# A nanobody against a crAss001_48 related protein, replacement by replacement

Our starting design was a nanobody whose three binding loops lay against the helices of its target, a crAss001_48 related protein from Limosilactobacillus.

The starting nanobody: QVQLQESGGGLVQAGGSLRLSCTVSGRTEDVFIMGWFRQAAGKGREFVAAMFWLAGNAYHTDSVKGRFTISKDSAKNTMYLQMNSLKPEDTAVYYCAHKSDATVGYRSVDYDNWGQGTQVTVSS

The target, possibly one domain of the full protein: MSNKELLDKIMVEKADLDSKLGRLEKFIRSSKFYDLLLQHRHVLLEQYKAMGSYSVALLERIILVRQEMGVFGNEDNRPSEYVSNTEEK

Co-folded model of the target and the binder:
Amino acid sequence: MSNKELLDKIMVEKADLDSKLGRLEKFIRSSKFYDLLLQHRHVLLEQYKAMGSYSVALLERIILVRQEMGVFGNEDNRPSEYVSNTEEK
Amino acid sequence: QVQLQESGGGLVQAGGSLRLSCTVSGRTEDVFIMGWFRQAAGKGREFVAAMFWLAGNAYHTDSVKGRFTISKDSAKNTMYLQMNSLKPEDTAVYYCAHKSDATVGYRSVDYDNWGQGTQVTVSS
């Protein structure tokens, strides 16, 4: 698989994932989410967090493949993937 | 239209700490990802950290890992950047910004609305 083919595949996968993330986020923000039992609400939030982490990993893969192809971005903007959860209250 | 306002910048000695705040108002239902960027004199805007607004999970650039922590207070619609072990190279104008979709991004062009910025100056 060429770098171009790999890049296209990863970009499609990330676009699909991000679309699902957006739809899931809208559901979690809706009143219908709170009709679910507590355990279901908890697991859906964990699923959302896992999907977010996956999207970050796919973005990092896109960046690496582009660098191998000689397509340079602004290196100062490259994220380090470290997903953490903090809520002060 | 999402409105963002930073505060908490200032002058601090190297090794010190500051906490920046970003208050979110207006169409807060349009906020999916919140991010911090910084711009040193003569440079472009550099990604610092971002969080998924709903779930609170976050990611950072390598240069601030272990020193900066992004967090939020959902009741106040406020995002924070706790900056510890500050270095002179952290001197910059710090901006908060938001994305109106869940597309993870780190480039300034990926973000939709921006605050006015708050100056952080770290003296040696």

Residues were numbered sequentially along each chain, without an antibody scheme. In CDR1, the backbones of E29 and V31 hydrogen-bonded to target R29. In CDR2, F52, L54 and A55 gathered around target Y48, while Y59 rested on target V56. CDR3 reached from target K14, D18 and L21 across to L59 and I63.

Computation alone supplied the structures and decided whether binding rose, fell or held steady; nothing was measured. Each candidate was built on the best design so far, the working design, and compared with it.

## V104I and R107T

We began with V104I and R107T in CDR3, and computed binding went down. Valine had touched target S55 and V56, with a backbone hydrogen bond to K14. Isoleucine met target L59 instead, although binder T103 gained a hydrogen bond to target D18. Position 107 had no lasting contact either way, so the bulkier isoleucine seemed the likelier cause.

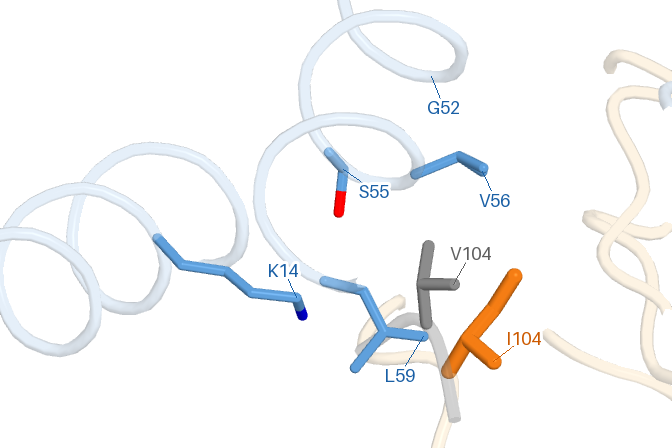
V104I near target K14, S55, V56 and L59, with the old side chain gray, the new one orange and target residues blue. Each close-up shows one of several predicted models, with close polar atoms joined by dashes; some don't hold up in repeat predictions, and the text doesn't count them.

## L54H and A102V

With L54H in CDR2 and A102V in CDR3, predicted binding was weaker. Leucine had lain against target E25, I28 and Y48, and alanine against target L21. This candidate could not be placed reliably, so a poor fit for polar histidine or branched valine remained a guess.

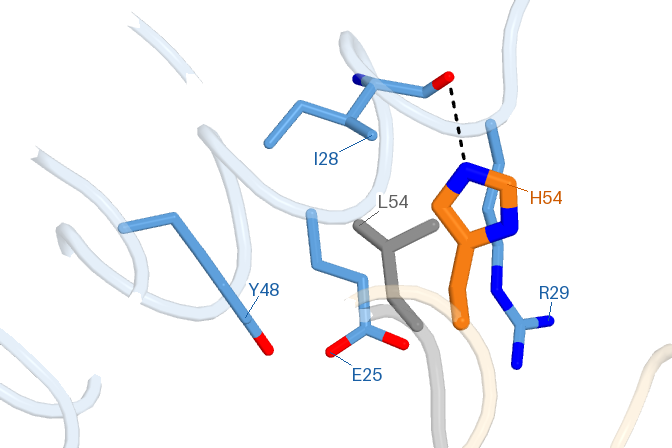
L54H beside target E25, I28, R29 and Y48.

## F52M and Y106L

Next came F52M and Y106L, and computed binding was about unchanged. The pose shifted: methionine kept target L21 and G52 but lost Y48, while leucine covered target L59 and I63 as tyrosine had. Nonpolar chains could apparently stand in for these rings, but neither replacement was carried forward.

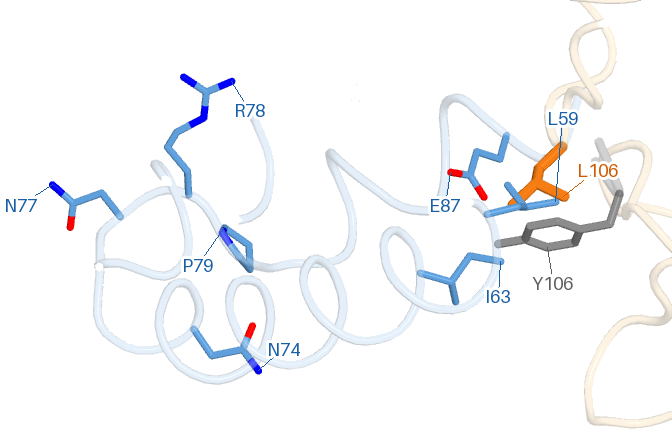
Y106L with target L59, I63 and P79.

## A58S and Y59D

A58S and Y59D, neighbors in CDR2, sent computed binding sharply down. Alanine had made no steady contact, whereas tyrosine had covered target V56. No dependable pose emerged, but a short, charged aspartate was plausibly a poor partner for that nonpolar valine.

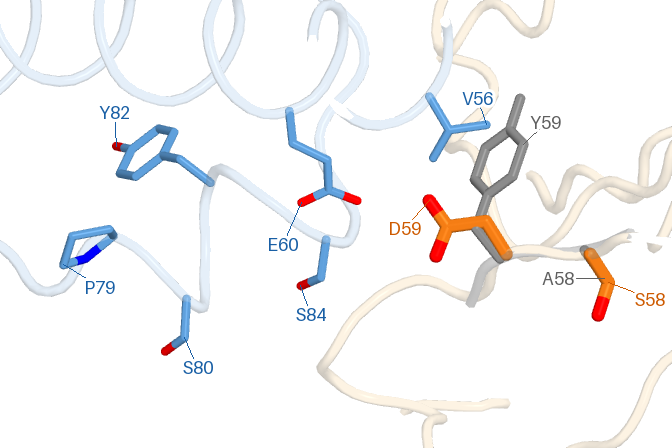
A58S and Y59D near target V56, E60, P79 and Y82.

## N57I and T103L

Predicted binding was weaker after N57I and T103L. The new side chains touched the same target residues as the old, K49 and D18 respectively. Both partners were charged, so removing polar groups beside them may have cost more than the new contacts with target N77 and T86 returned.

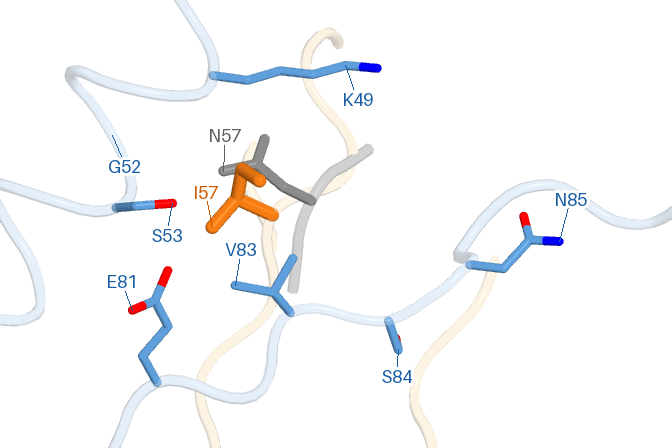
N57I beside target K49, G52 and S53.

## F52Y and Y59E

Pairing F52Y with Y59E made predicted binding far weaker. Phenylalanine had nestled among target L21, Y48 and G52, and tyrosine against target V56; the new arrangement was too uncertain to read. Burying a hydroxyl and a carboxylate on those largely nonpolar surfaces could have been costly, since both would have to shed water.

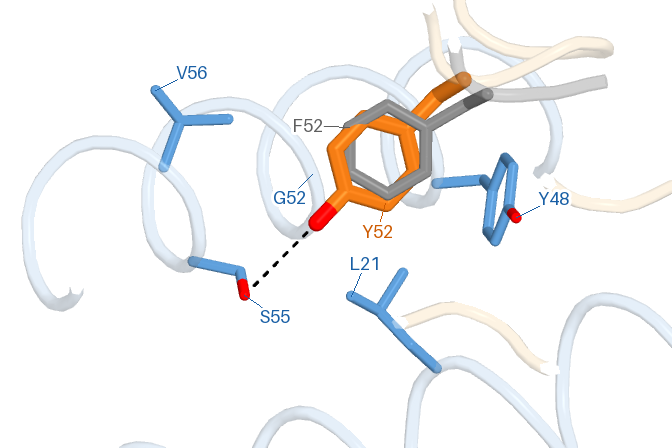
F52Y among target L21, Y48, G52 and V56.

## G56N and Y59W

With G56N and Y59W, computed binding went up. Asparagine grazed target S84, where glycine had had no regular partner, and tryptophan kept the contact with target V56. The nanobody shifted, bringing its T28 and L54 onto target R29. The broader ring may have offered more nonpolar surface, though its effect was not isolated. Both replacements entered the working design.

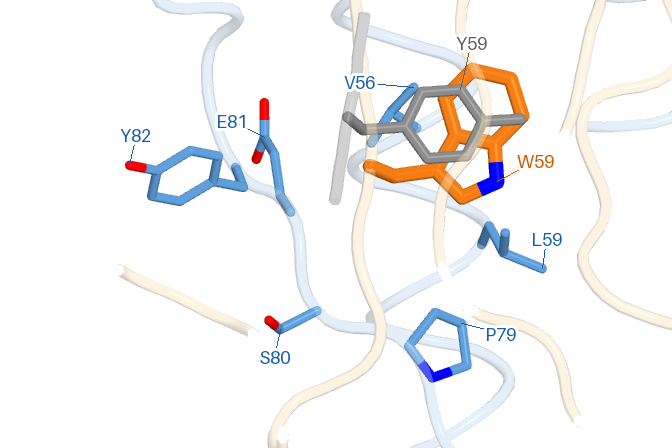
Y59W with target V56, L59, P79, S80 and E81.

## F52L and Y106F

On that background, F52L and Y106F made predicted binding stronger. Leucine only brushed target Y48 and G52 and let go of L21, which binder F32 picked up. At position 106, phenylalanine kept target L59 and P79, trading I63 and D76 for V56; shedding the hydroxyl perhaps suited this nonpolar patch. Framework R19 also gained a salt bridge to target E88. Both replacements were carried forward.

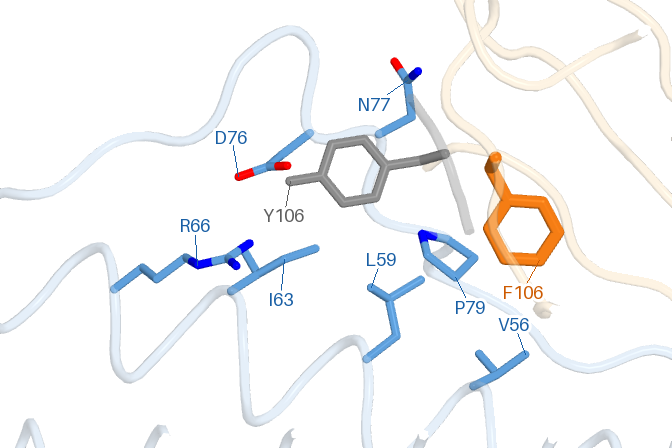
Y106F among target V56, L59, I63, D76 and P79.

## N56G and A102Y

Computed binding went down steeply with N56G and A102Y. In the working design, N56 had by now formed backbone hydrogen bonds with target N85 and T86; glycine merely skimmed N85. Tyrosine pressed against target G22 and E25, where alanine had made little contact. Flexible glycine may have loosened the hold on the target's tail, though tyrosine could have shared the blame.

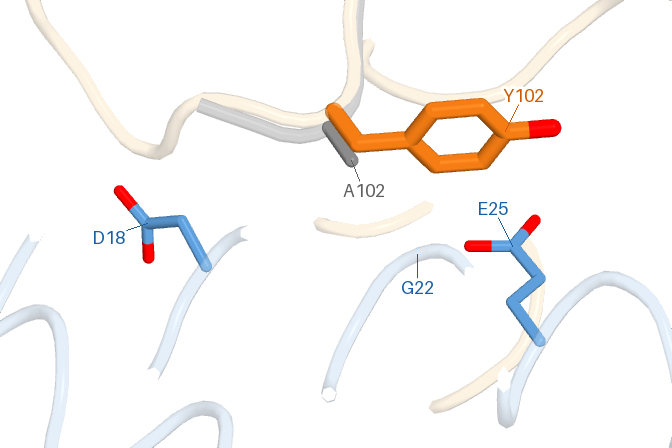
A102Y facing target D18, G22 and E25.

## N57D and V109R

The candidate carrying N57D and V109R had much weaker predicted binding. Asparagine had hydrogen-bonded to target S53 and the backbone of K49; aspartate bonded to target Y82 and S84 instead. Position 109 stayed clear of the target. Aspartate lacked the amide's hydrogen-bond donor, a plausible reason for losing those links to the helix.

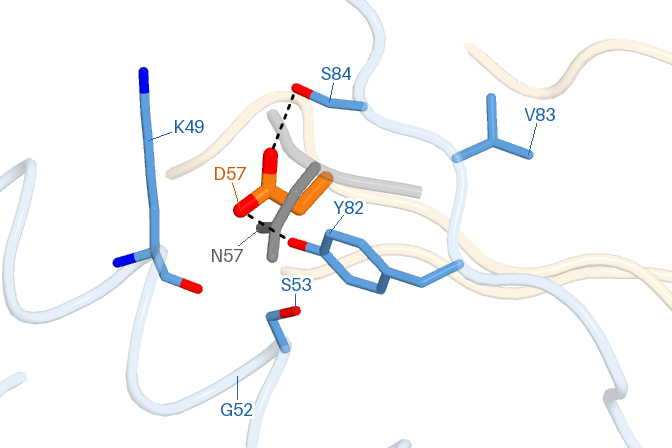
N57D among target K49, S53, Y82 and S84.

## M51H and F106Y

M51H, together with F106Y, brought computed binding down. Histidine lost methionine's faint touch on target T86. In a shifted pose, tyrosine met target L59 and I63, giving up V56 and P79, and the salt bridge to target E88 disappeared. This fitted a preference for phenylalanine at 106 without proving it.

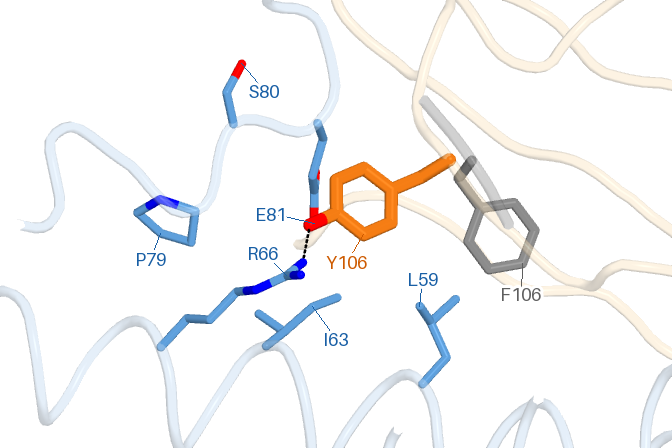
F106Y near target L59, I63 and P79, with the old binder laid onto the new pose.

## V31Y and F106I

After V31Y and F106I, predicted binding was far weaker. The pose moved, and position 31 lost its backbone hydrogen bond to target R29. Isoleucine kept target P79 and gained a backbone bond to N77, but left V56 and L59. Two separate footholds on the helices seemed to have slipped together.

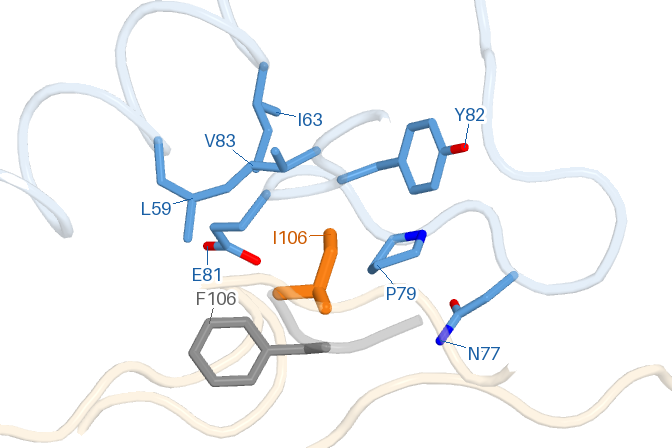
F106I with target L59, I63, N77 and P79.

## A102F and T103S

A102F and T103S, side by side in CDR3, sent computed binding up. Alanine had scarcely reached target D18, L21 and G22, whereas phenylalanine lay across G22, E25 and K26. Serine, much like threonine, only grazed target D18. The target's glycine, having no side chain, probably left room for a flat ring. Both replacements joined the working design.

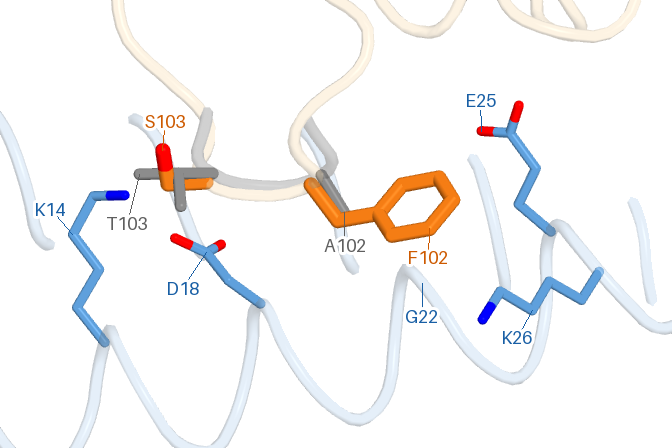
A102F and T103S along target K14, D18, G22, E25 and K26.

## W59D and F102A

With W59D and F102A, computed binding went down a long way. Tryptophan had spanned target G52, V56, P79, S80 and E81, and phenylalanine had covered the patch around target G22. No trustworthy pose was found, but removing two large rings presumably sacrificed much buried surface.

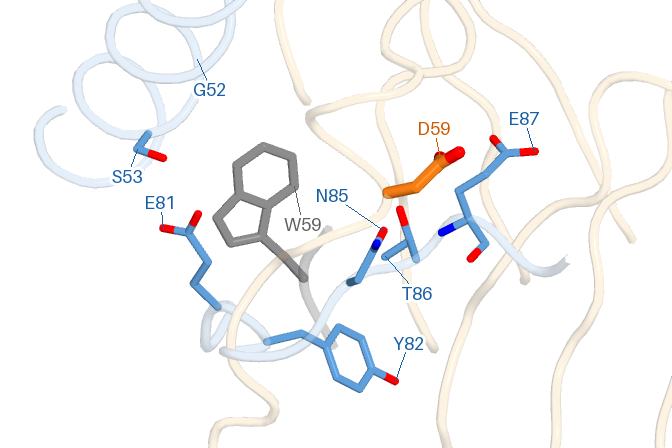
W59D near target G52, S53, E81 and Y82, with the candidate laid onto the earlier design's pose.

## W59Y and F102G

W59Y and F102G left predicted binding much weaker. Tyrosine retained target V56 and E81 and added hydrogen bonds to S53, but lost G52, P79 and S80. Glycine abandoned target G22, E25 and K26 for a glancing contact with D18. The new hydrogen bonds apparently could not repay the lost packing.

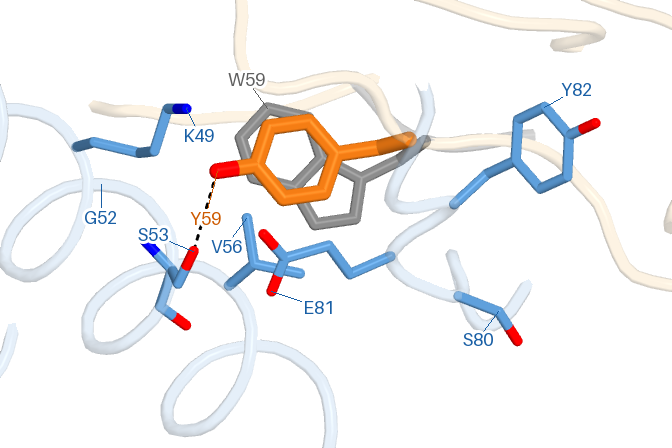
W59Y beside target G52, S53, V56, S80 and E81.

## L54Y and F102G

When L54Y accompanied F102G, computed binding went down. Tyrosine kept leucine's contacts with target E25 and R29 but lost Y48, and binder V31 lost its backbone bond to target R29. Glycine again vacated the patch at target G22. This drop was smaller than with W59Y and F102G, suggesting that tyrosine was better tolerated at 54 than at 59.

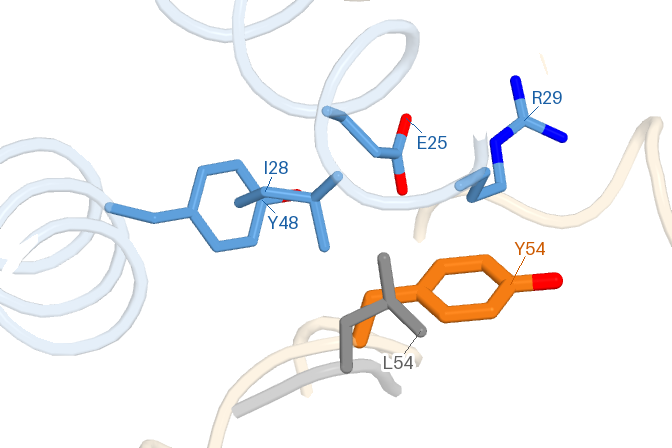
L54Y beside target E25, I28, R29 and Y48.

## F52L, G56N, Y59W, A102F, T103S and Y106F together

The best design overall carried these six replacements. Its predicted binding was far stronger than the starting design's, and its interface was modelled with confidence.

Its sequence: QVQLQESGGGLVQAGGSLRLSCTVSGRTEDVFIMGWFRQAAGKGREFVAAMLWLANNAWHTDSVKGRFTISKDSAKNTMYLQMNSLKPEDTAVYYCAHKSDFSVGFRSVDYDNWGQGTQVTVSS

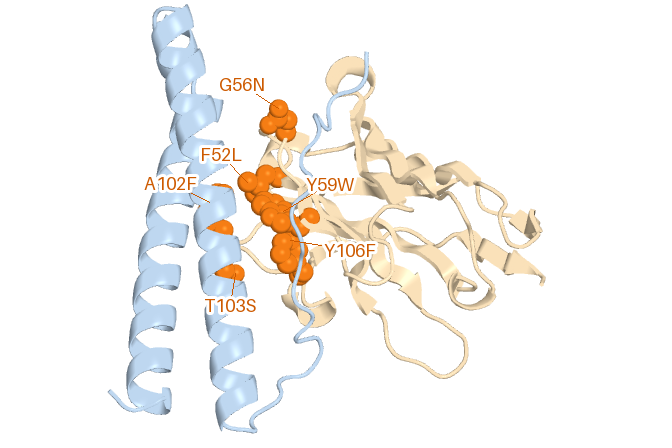
The final complex, with the target pale blue, the binder pale orange and side chains differing from the start as orange spheres.

So what did this target want from a binder? Replacements always came in pairs, so preferences at single positions remained inferences. The predictions favored broad, nonpolar rings: W59 bridging target V56 and the tail around P79, F102 over target G22, and F106 against target V56, L59 and P79. Leucines at binder positions 52 and 54 sufficed beside target Y48.

Around that packing, they favored hydrogen bonds: the CDR1 backbone to target R29, V104's backbone to target K14, N57's amide to target K49 and S53, and N56's backbone to target T86. The framework also held the target's tail from S80 to E88, including R19's salt bridge.

They disfavored candidates with an acid at binder position 57 or 59, purely nonpolar chains at 57 and 103 beside target charges, glycine at 56, or a tiny residue in place of the ring at 102.